# A minibinder against a two-domain glycosyltransferase

The surface covered by the binder ran from an exposed strand edge to helices on either side, one largely polar and the other more hydrophobic. It belonged to a two-domain glycosyltransferase from Enterobacterales, and the sequence shown may represent just one domain.

Target sequence: MSNRLSVVMIAKNAADLLPDCLGSVSWADEIIVLDSGSTDNTVELARGLGAQVYTHTDWRGYGIQRQRAQDYATGDWVLMIDTDERVTPELRQAILKVLDAPQRGAIYSIAPP

Starting 79-residue binder: MVLLTKKFKKDDDDDDLYSYTFFFYDEKKKELYNEAVAVKLSEKEVKKIFRKIFEYYSKGKLKKAKIVYIEDGEIVFED

The two are predicted to dock like this:
């Protein structure tokens, strides 16, 4: 019920891809786009499509860049996608089931040694 | 490929200890699968692990692994 979903992505020069990508996740509670230094209309377009857009051009690799993007998210859950991906109706339903399910096969991994 | 994670803190015990859950989407089976949970780790340790997850997500390595777990503070992928 109060499990908020943040959709998070990194982007660079993705203006052609964003309408379909962001349209497929318009049902999410929050959409974060971290711009990696676009020179096309990516930033303006993403904002117009409802995303919160931040810019960080100091590229230190995909891991660090995605972590930067996730740090802006305020939701209880994060869906990390790429701008060339789309959330189908089937995937949307799978995600919603996880957000609402109290029992998941979570494996607790503890590093005691 | 998509990566779904839960941002969950076990702040009742210690505000600096984190618990995370994540899933990967299998397009053939049309279901989320393969959970890995980082629990009772410092924020620094969790961020280090998630940095590796996010990097491997870009390289498609998570898609190839059958099991993803944490050992000695490191994420391990098994095919």
């Amino acid at each position: 019920m109060s499990n908020r979903l943040s959709v998070v992505m990194i982007a660079k020069n993705a203006a052609d891809l964003l309408p379909d990508c962001l349209g497929s996740v318009s049902w999410a509670d929050e959409i974060i786009v971290l711009d990696s230094g676009s020179t096309d209309n990516t930033v303006e377009l993403a904002r117009g499509l409802g995303a919160q857009v931040y810019t960080h051009t100091d590229w230190r690799g995909y891991g660090i860049q995605r972590q930067r993007a996730q740090d802006y998210a305020t939701g209880d859950w994060v869906l990390m996608i790429d701008t060339d991906e789309r959330v189908t109706p089937e995937l949307r339903q799978a995600i919603l089931k996880v957000l609402d399910a109290p029992q998941r096969g979570a494996i607790y991994s503890i590093a005691p040694p | 490929m998509v990566l779904l994670t839960k941002k969950f803190k076990k702040d009742d015990d210690d505000d600096d200890l984190y618990s995370y859950t994540f899933f990967f989407y299998d397009e053939k089976k049309k279901e989320l699968y393969n959970e890995a949970v980082a629990v009772k780790l410092s924020e620094k340790e969790v961020k280090k692990i998630f940095r590796k997850i996010f990097e491997y997500y870009s390289k498609g390595k998570l898609k190839k692994a059958k099991i993803v777990y944490i050992e000695d503070g490191e994420i391990v992928f098994e095919d």

The binder's first strand paired with target Val78 and Met80 through backbone hydrogen bonds. Its sheet covered target Trp77, Leu91 and Val98, while its helix lay along target residues 62 to 71. All structures and effects described here came from computation, with none measured experimentally. Each variant was built from the running best and compared with it.

## The binder helix and the paired strand

Variant 1 combined E35N and S58E. Binder Glu35 had no lasting contact, while Ser58 lay against target Tyr62 and hydrogen-bonded to Arg66. The variant ranked better and became the running best. Asn35 grazed target Tyr108, and Glu58 stayed against Tyr62 while forming a salt bridge with Arg66. That charge pairing probably helped, although neither edit was tried alone.

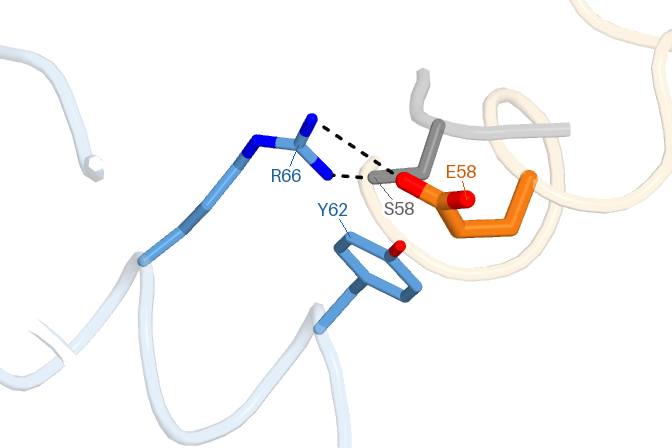
S58E beside target Tyr62 and Arg66, with the old side chain gray, the new one orange and target residues blue. Each close-up shows one of several predicted models, with close polar atoms joined by dashes; the discussion ignores those that don't recur across predictions.

Variant 2 made F50W, where phenylalanine had rested on target Gln70, and E58G, at the new salt bridge. It was far less likely to bind, by the model, and had no reliable placement. Glycine cannot form that bridge and tends to destabilize helices, but tryptophan's bulk may also have mattered.

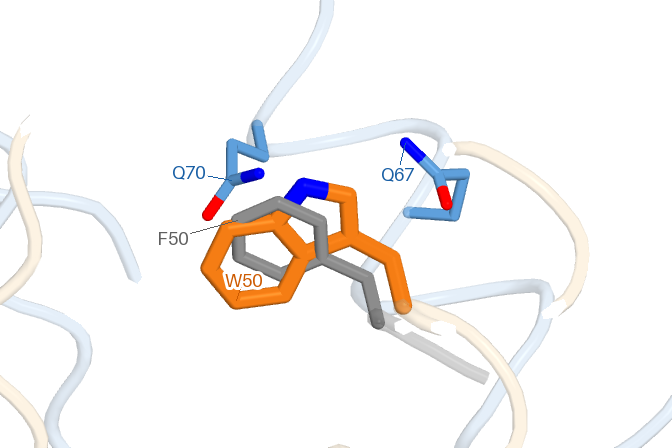
F50W with target Gln67 and Gln70.

Variant 3 carried T5M, V37A and V39P. Binder Thr5 had paired with the backbone of target Val78, Val37 had touched Ala106, and Val39 had brushed Ser109. The result was a poorer predicted binder. Its position on the target was uncertain, so contacts could not explain the loss.

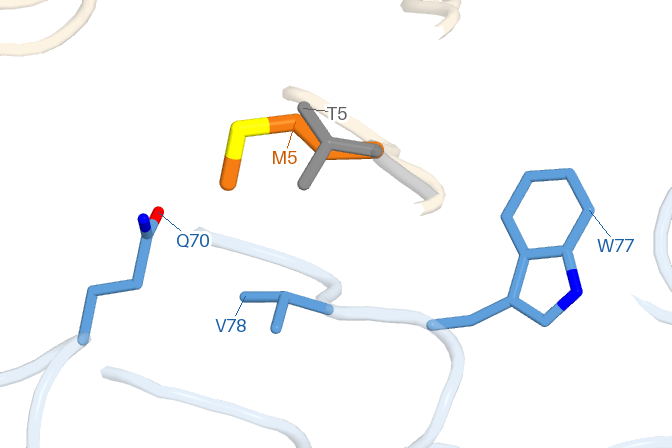
T5M with target Gln70, Trp77 and Val78.

Variant 4 joined T5L and F50Y, at the contacts with target Val78 and Gln70, to Y57L. Binder Tyr57 had leaned on target Arg66 and hydrogen-bonded to Asp82. The combination ranked worse. Binder Leu5 kept the strand pairing and added side-chain contact with Val78, and Tyr50 reached both Gln67 and Gln70. Leu57, however, lost hold of the target, which may have outweighed those gains.

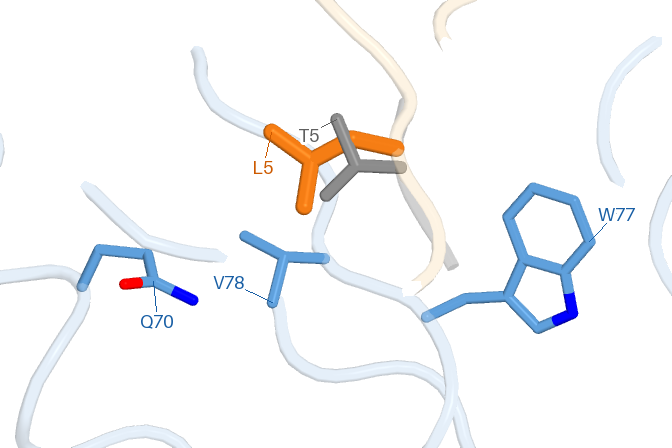
T5L with target Gln70, Trp77 and Val78.

In variant 5, K7Y replaced a lysine that skimmed target Asp76, and Y57K replaced the tyrosine bonded to Asp82. The pair was computed to be unfavorable. The binder shifted, with Tyr7 still only skimming Asp76. Lys57 touched target Met80 and formed salt bridges with Asp82 and Glu85, but sat near the positive Arg66. Repulsion there may have offset the new bridges.

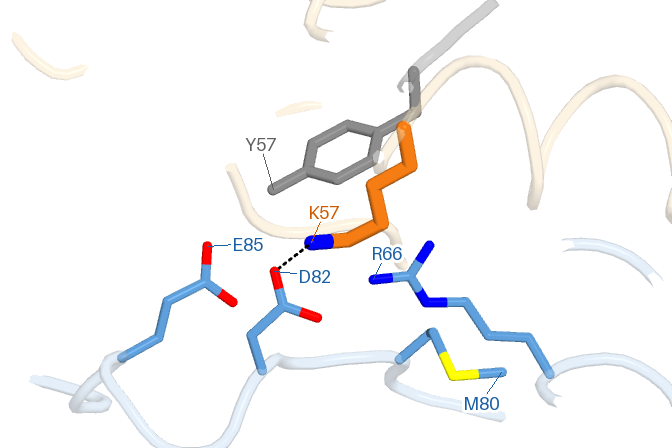
Y57K among target Arg66, Met80, Asp82 and Glu85.

Variant 6 paired F50L, against target Gln70, with V68R, where valine had made a backbone hydrogen bond to target Tyr108. It was expected to be a weaker binder. Leu50 hardly reached Gln70, and Arg68 lay against target Pro113 without the Tyr108 bond. Either loss could have been responsible.

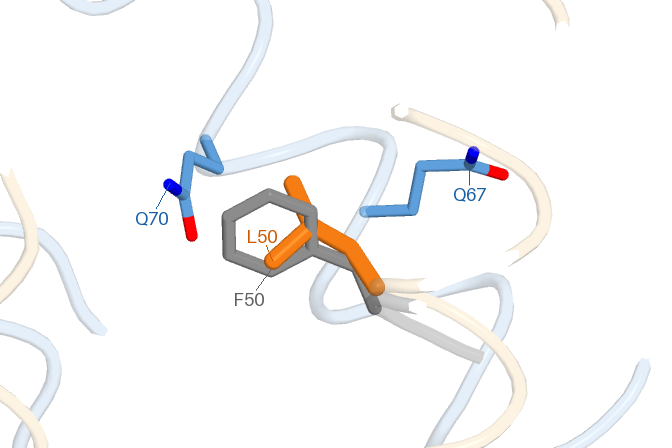
F50L with target Gln67 and Gln70.

## The hydrophobic patch and the polar helix

Variant 7 introduced Y25H, R51D and E58K. The original residues had contacted target Leu91, Ile64, and the Tyr62 and Arg66 pair, respectively. This design ranked far worse, and the model could not settle on a binding position. Placing lysine opposite Arg66 plausibly turned attraction into repulsion, though the other edits may have contributed.

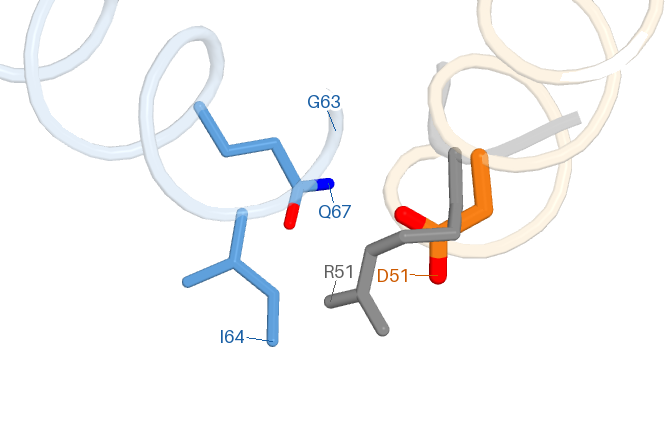
R51D with target Gly63, Ile64 and Gln67, the variant laid onto the earlier design's pose.

Variant 8 comprised Y25F, E27T and R51Q. Binder Tyr25 had touched target Leu91 and Arg51 had touched Ile64, while Glu27 had no regular partner. A far better predicted binder emerged and became the running best. Phe25 spread across target Leu91, Ala94 and Ile95, the latter two previously covered by binder Leu32. Thr27 met target Glu85, and Gln51 hydrogen-bonded to the Gly63 backbone. Losing a hydroxyl probably suited the hydrophobic patch, and removing a negative charge near Glu85 may have helped, but the credit could not be divided.

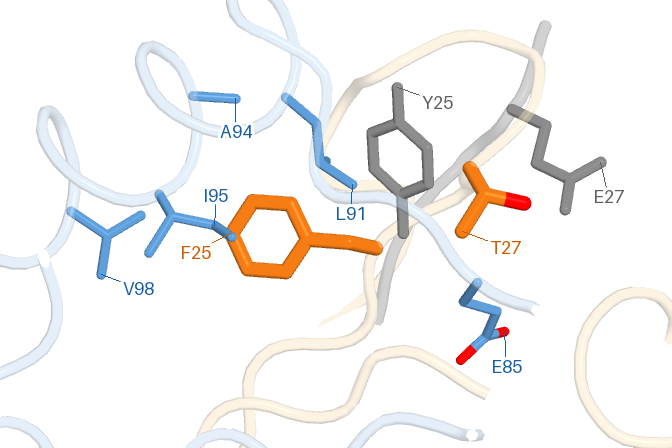
Y25F and E27T with target Glu85, Leu91, Ala94, Ile95 and Val98.

## The strand edge and its neighbors

Variant 9 contained K6M, F54H and I70V. Binder Lys6 had lain against target Asp76 and Trp77, Phe54 against Gly63, Arg66 and Met80, and Ile70 lightly against Ser109 and Ile110. The set was computed to be highly unfavorable and gave no dependable complex. The smaller, more polar histidine may have filled the Phe54 site poorly.

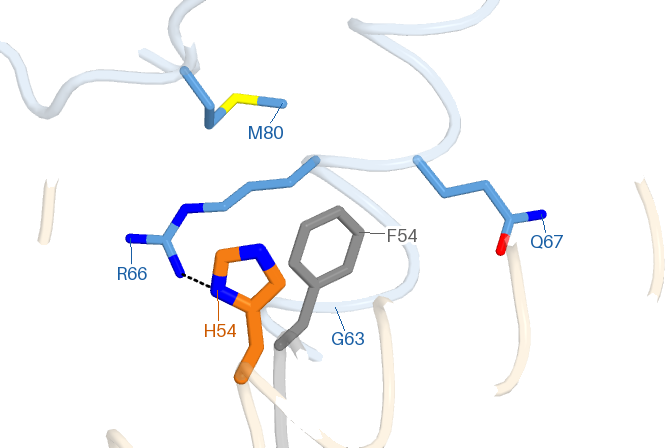
F54H with target Gly63, Arg66, Gln67 and Met80.

Variant 10 altered both ends of the paired strand with M1V and K7N. Binder Met1 had contacted target Arg66 and Met80 and made backbone hydrogen bonds to Asp82 and Glu85, while Lys7 had paired with the Asp76 backbone. Binding became much less likely, by the model, with no clear docking position. Valine's shorter reach or asparagine's low strand propensity could have loosened the pairing.

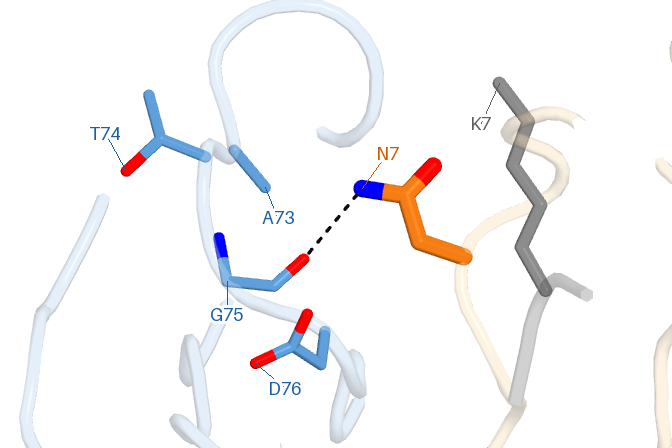
K7N with target Ala73, Thr74, Gly75 and Asp76.

Variant 11 brought together F23N and I70M. Binder Phe23 had covered target Trp77 and Val98, and Ile70 had brushed Ser109 and Ile110. The ranking was essentially unchanged, and the running best was retained. Asn23 kept only Val98, and Met70 grazed target Tyr108. Binder Phe25 now also reached Val98, perhaps compensating for the lost ring.

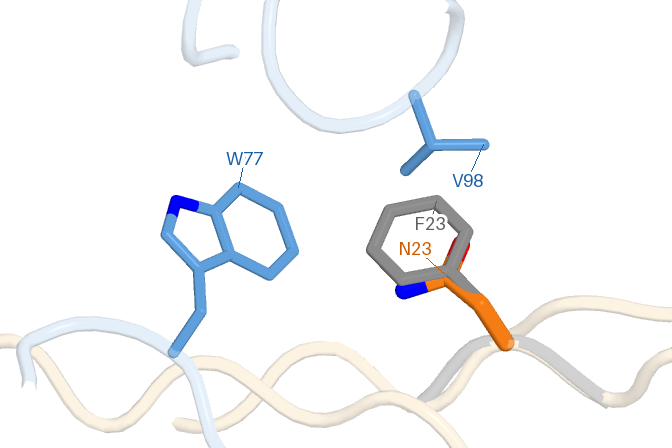
F23N with target Trp77 and Val98.

Variant 12 made L4M, E58N and I70K. Binder Leu4 had nestled among target Trp77, Leu79, Val98 and Leu99, Glu58 had bridged to Arg66, and Ile70 had been peripheral. A much weaker binder was predicted. Met4 kept those neighbors and added target Ile95, but Asn58 scarcely reached Arg66 and Lys70 made no lasting contact. The missing salt bridge was a likely cause, along with lost hydrogen bonds from binder Met1 and Gln51.

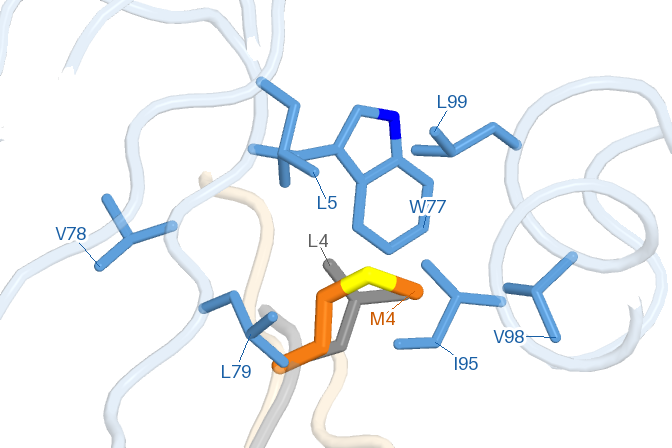
L4M among target Leu5, Trp77, Val78, Leu79, Ile95, Val98 and Leu99.

## The binder sheet and its rim

Variant 13 combined F25L, K30E and E31K. Binder Phe25 had covered target Leu91, Ala94 and Ile95, Lys30 had touched Thr88, Glu90 and Leu91, and Glu31 had grazed Leu91. It ranked much worse. Leu25 retained only Ile95, Glu30 lost Leu91 and sat near the like-charged Glu90, and Lys31 still grazed Leu91. Reduced coverage of the hydrophobic patch was a plausible explanation.

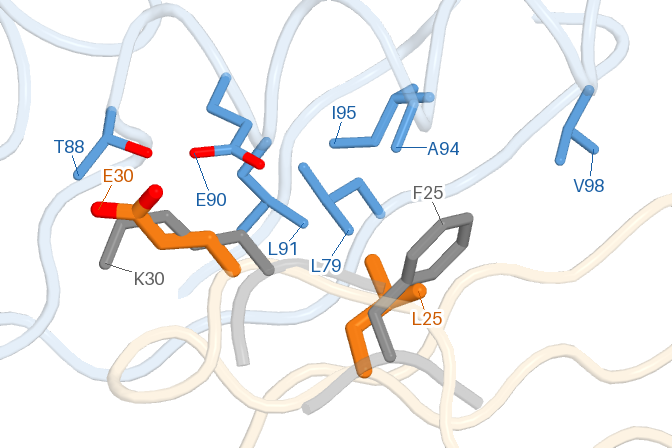
K30E and F25L with target Leu79, Thr88, Glu90, Leu91, Ala94, Ile95 and Val98.

Variant 14 applied L4E to the leucine beside target Trp77, Leu79, Val98 and Leu99, and A36R to an alanine without a regular partner. The edits were computed to be strongly unfavorable and left the binder's placement unresolved. Burying a carboxylate among hydrophobic side chains was probably costly.

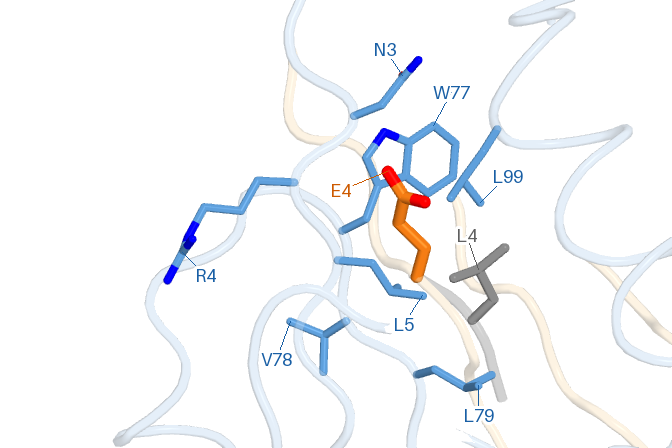
L4E with target Asn3, Arg4, Leu5, Trp77, Val78, Leu79 and Leu99, the variant laid onto the earlier design's pose.

Variant 15 carried A38Y, F54I and Y69R. Binder Ala38 had made no persistent contact, Phe54 had sat against target Gly63, Arg66 and Met80, and Tyr69 against Pro112. This was a far poorer predicted binder, lacking a trustworthy pose. Branched isoleucine may have been unable to replace the flat ring at 54, although that edit was not isolated.

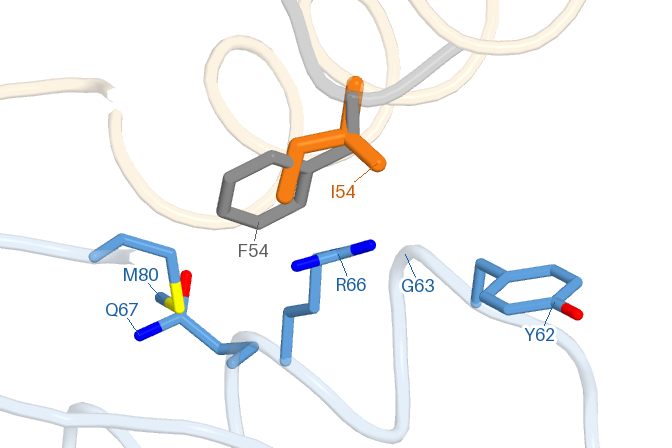
F54I with target Tyr62, Gly63, Arg66, Gln67 and Met80.

Variant 16 introduced K10I, K30D and I67V. Binder Lys10 and Ile67 had lacked stable contacts, while Lys30 had touched target Thr88, Glu90 and Leu91. The variant ranked better and became the running best. Ile10 settled against target Tyr108, and Val67 brushed Pro112. Asp30 hydrogen-bonded to Thr88 and stayed against Glu90 and Leu91. The added contacts may have outweighed repulsion from Glu90, so a negative charge at 30 was unlikely to explain variant 13 by itself.

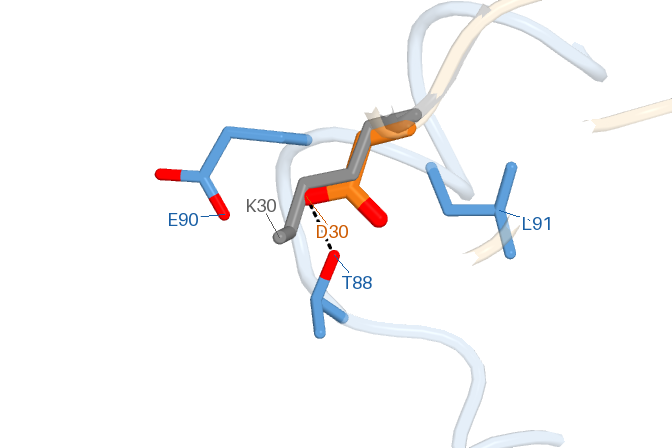
K30D with target Thr88, Glu90 and Leu91.

## The whole interface

Variant 16 was the best design overall, ranking far better than the start, with a confidently predicted interface. It carried K10I, Y25F, E27T, K30D, E35N, R51Q, S58E and I67V.

Final binder: MVLLTKKFKIDDDDDDLYSYTFFFFDTKKDELYNNAVAVKLSEKEVKKIFQKIFEYYEKGKLKKAKVVYIEDGEIVFED

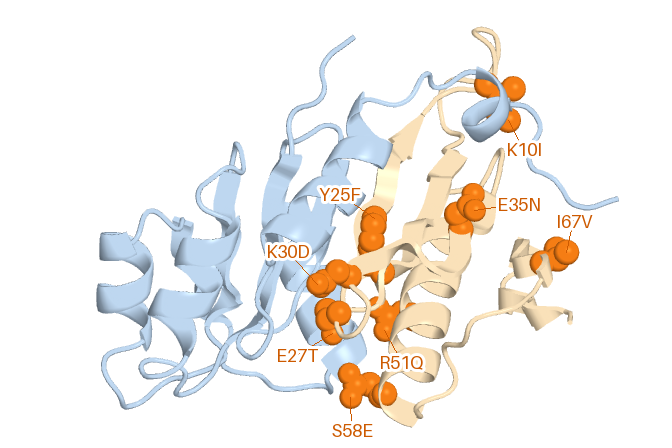
The final complex, with the target pale blue, the binder pale orange and side chains that differ from the start as orange spheres.

Because edits came in groups, individual preferences remained inferences. The predictions favored a binder strand paired with target Val78 and Met80, starting at Met1 and presenting hydrophobic Leu4 to target Trp77, Leu79 and Val98. They favored phenylalanine at binder position 25 over target Leu91, Ala94 and Ile95, whereas the ring at 23 appeared dispensable. At the rim, binder Ile10 suited target Tyr108, and Asp30 offered a hydrogen bond to Thr88.

Along the binder helix, the predictions favored Phe50 against target Gln70, Gln51 bonded to Gly63, Phe54 against Gly63, Arg66 and Met80, Tyr57 bonded to Asp82, and negatively charged Glu58 opposite Arg66. They argued against burying a charge at binder position 4, replacing the rings at 50, 54 or 57, shrinking the ring at 25, giving up the salt bridge at 58, or placing a positive charge beside target Arg66.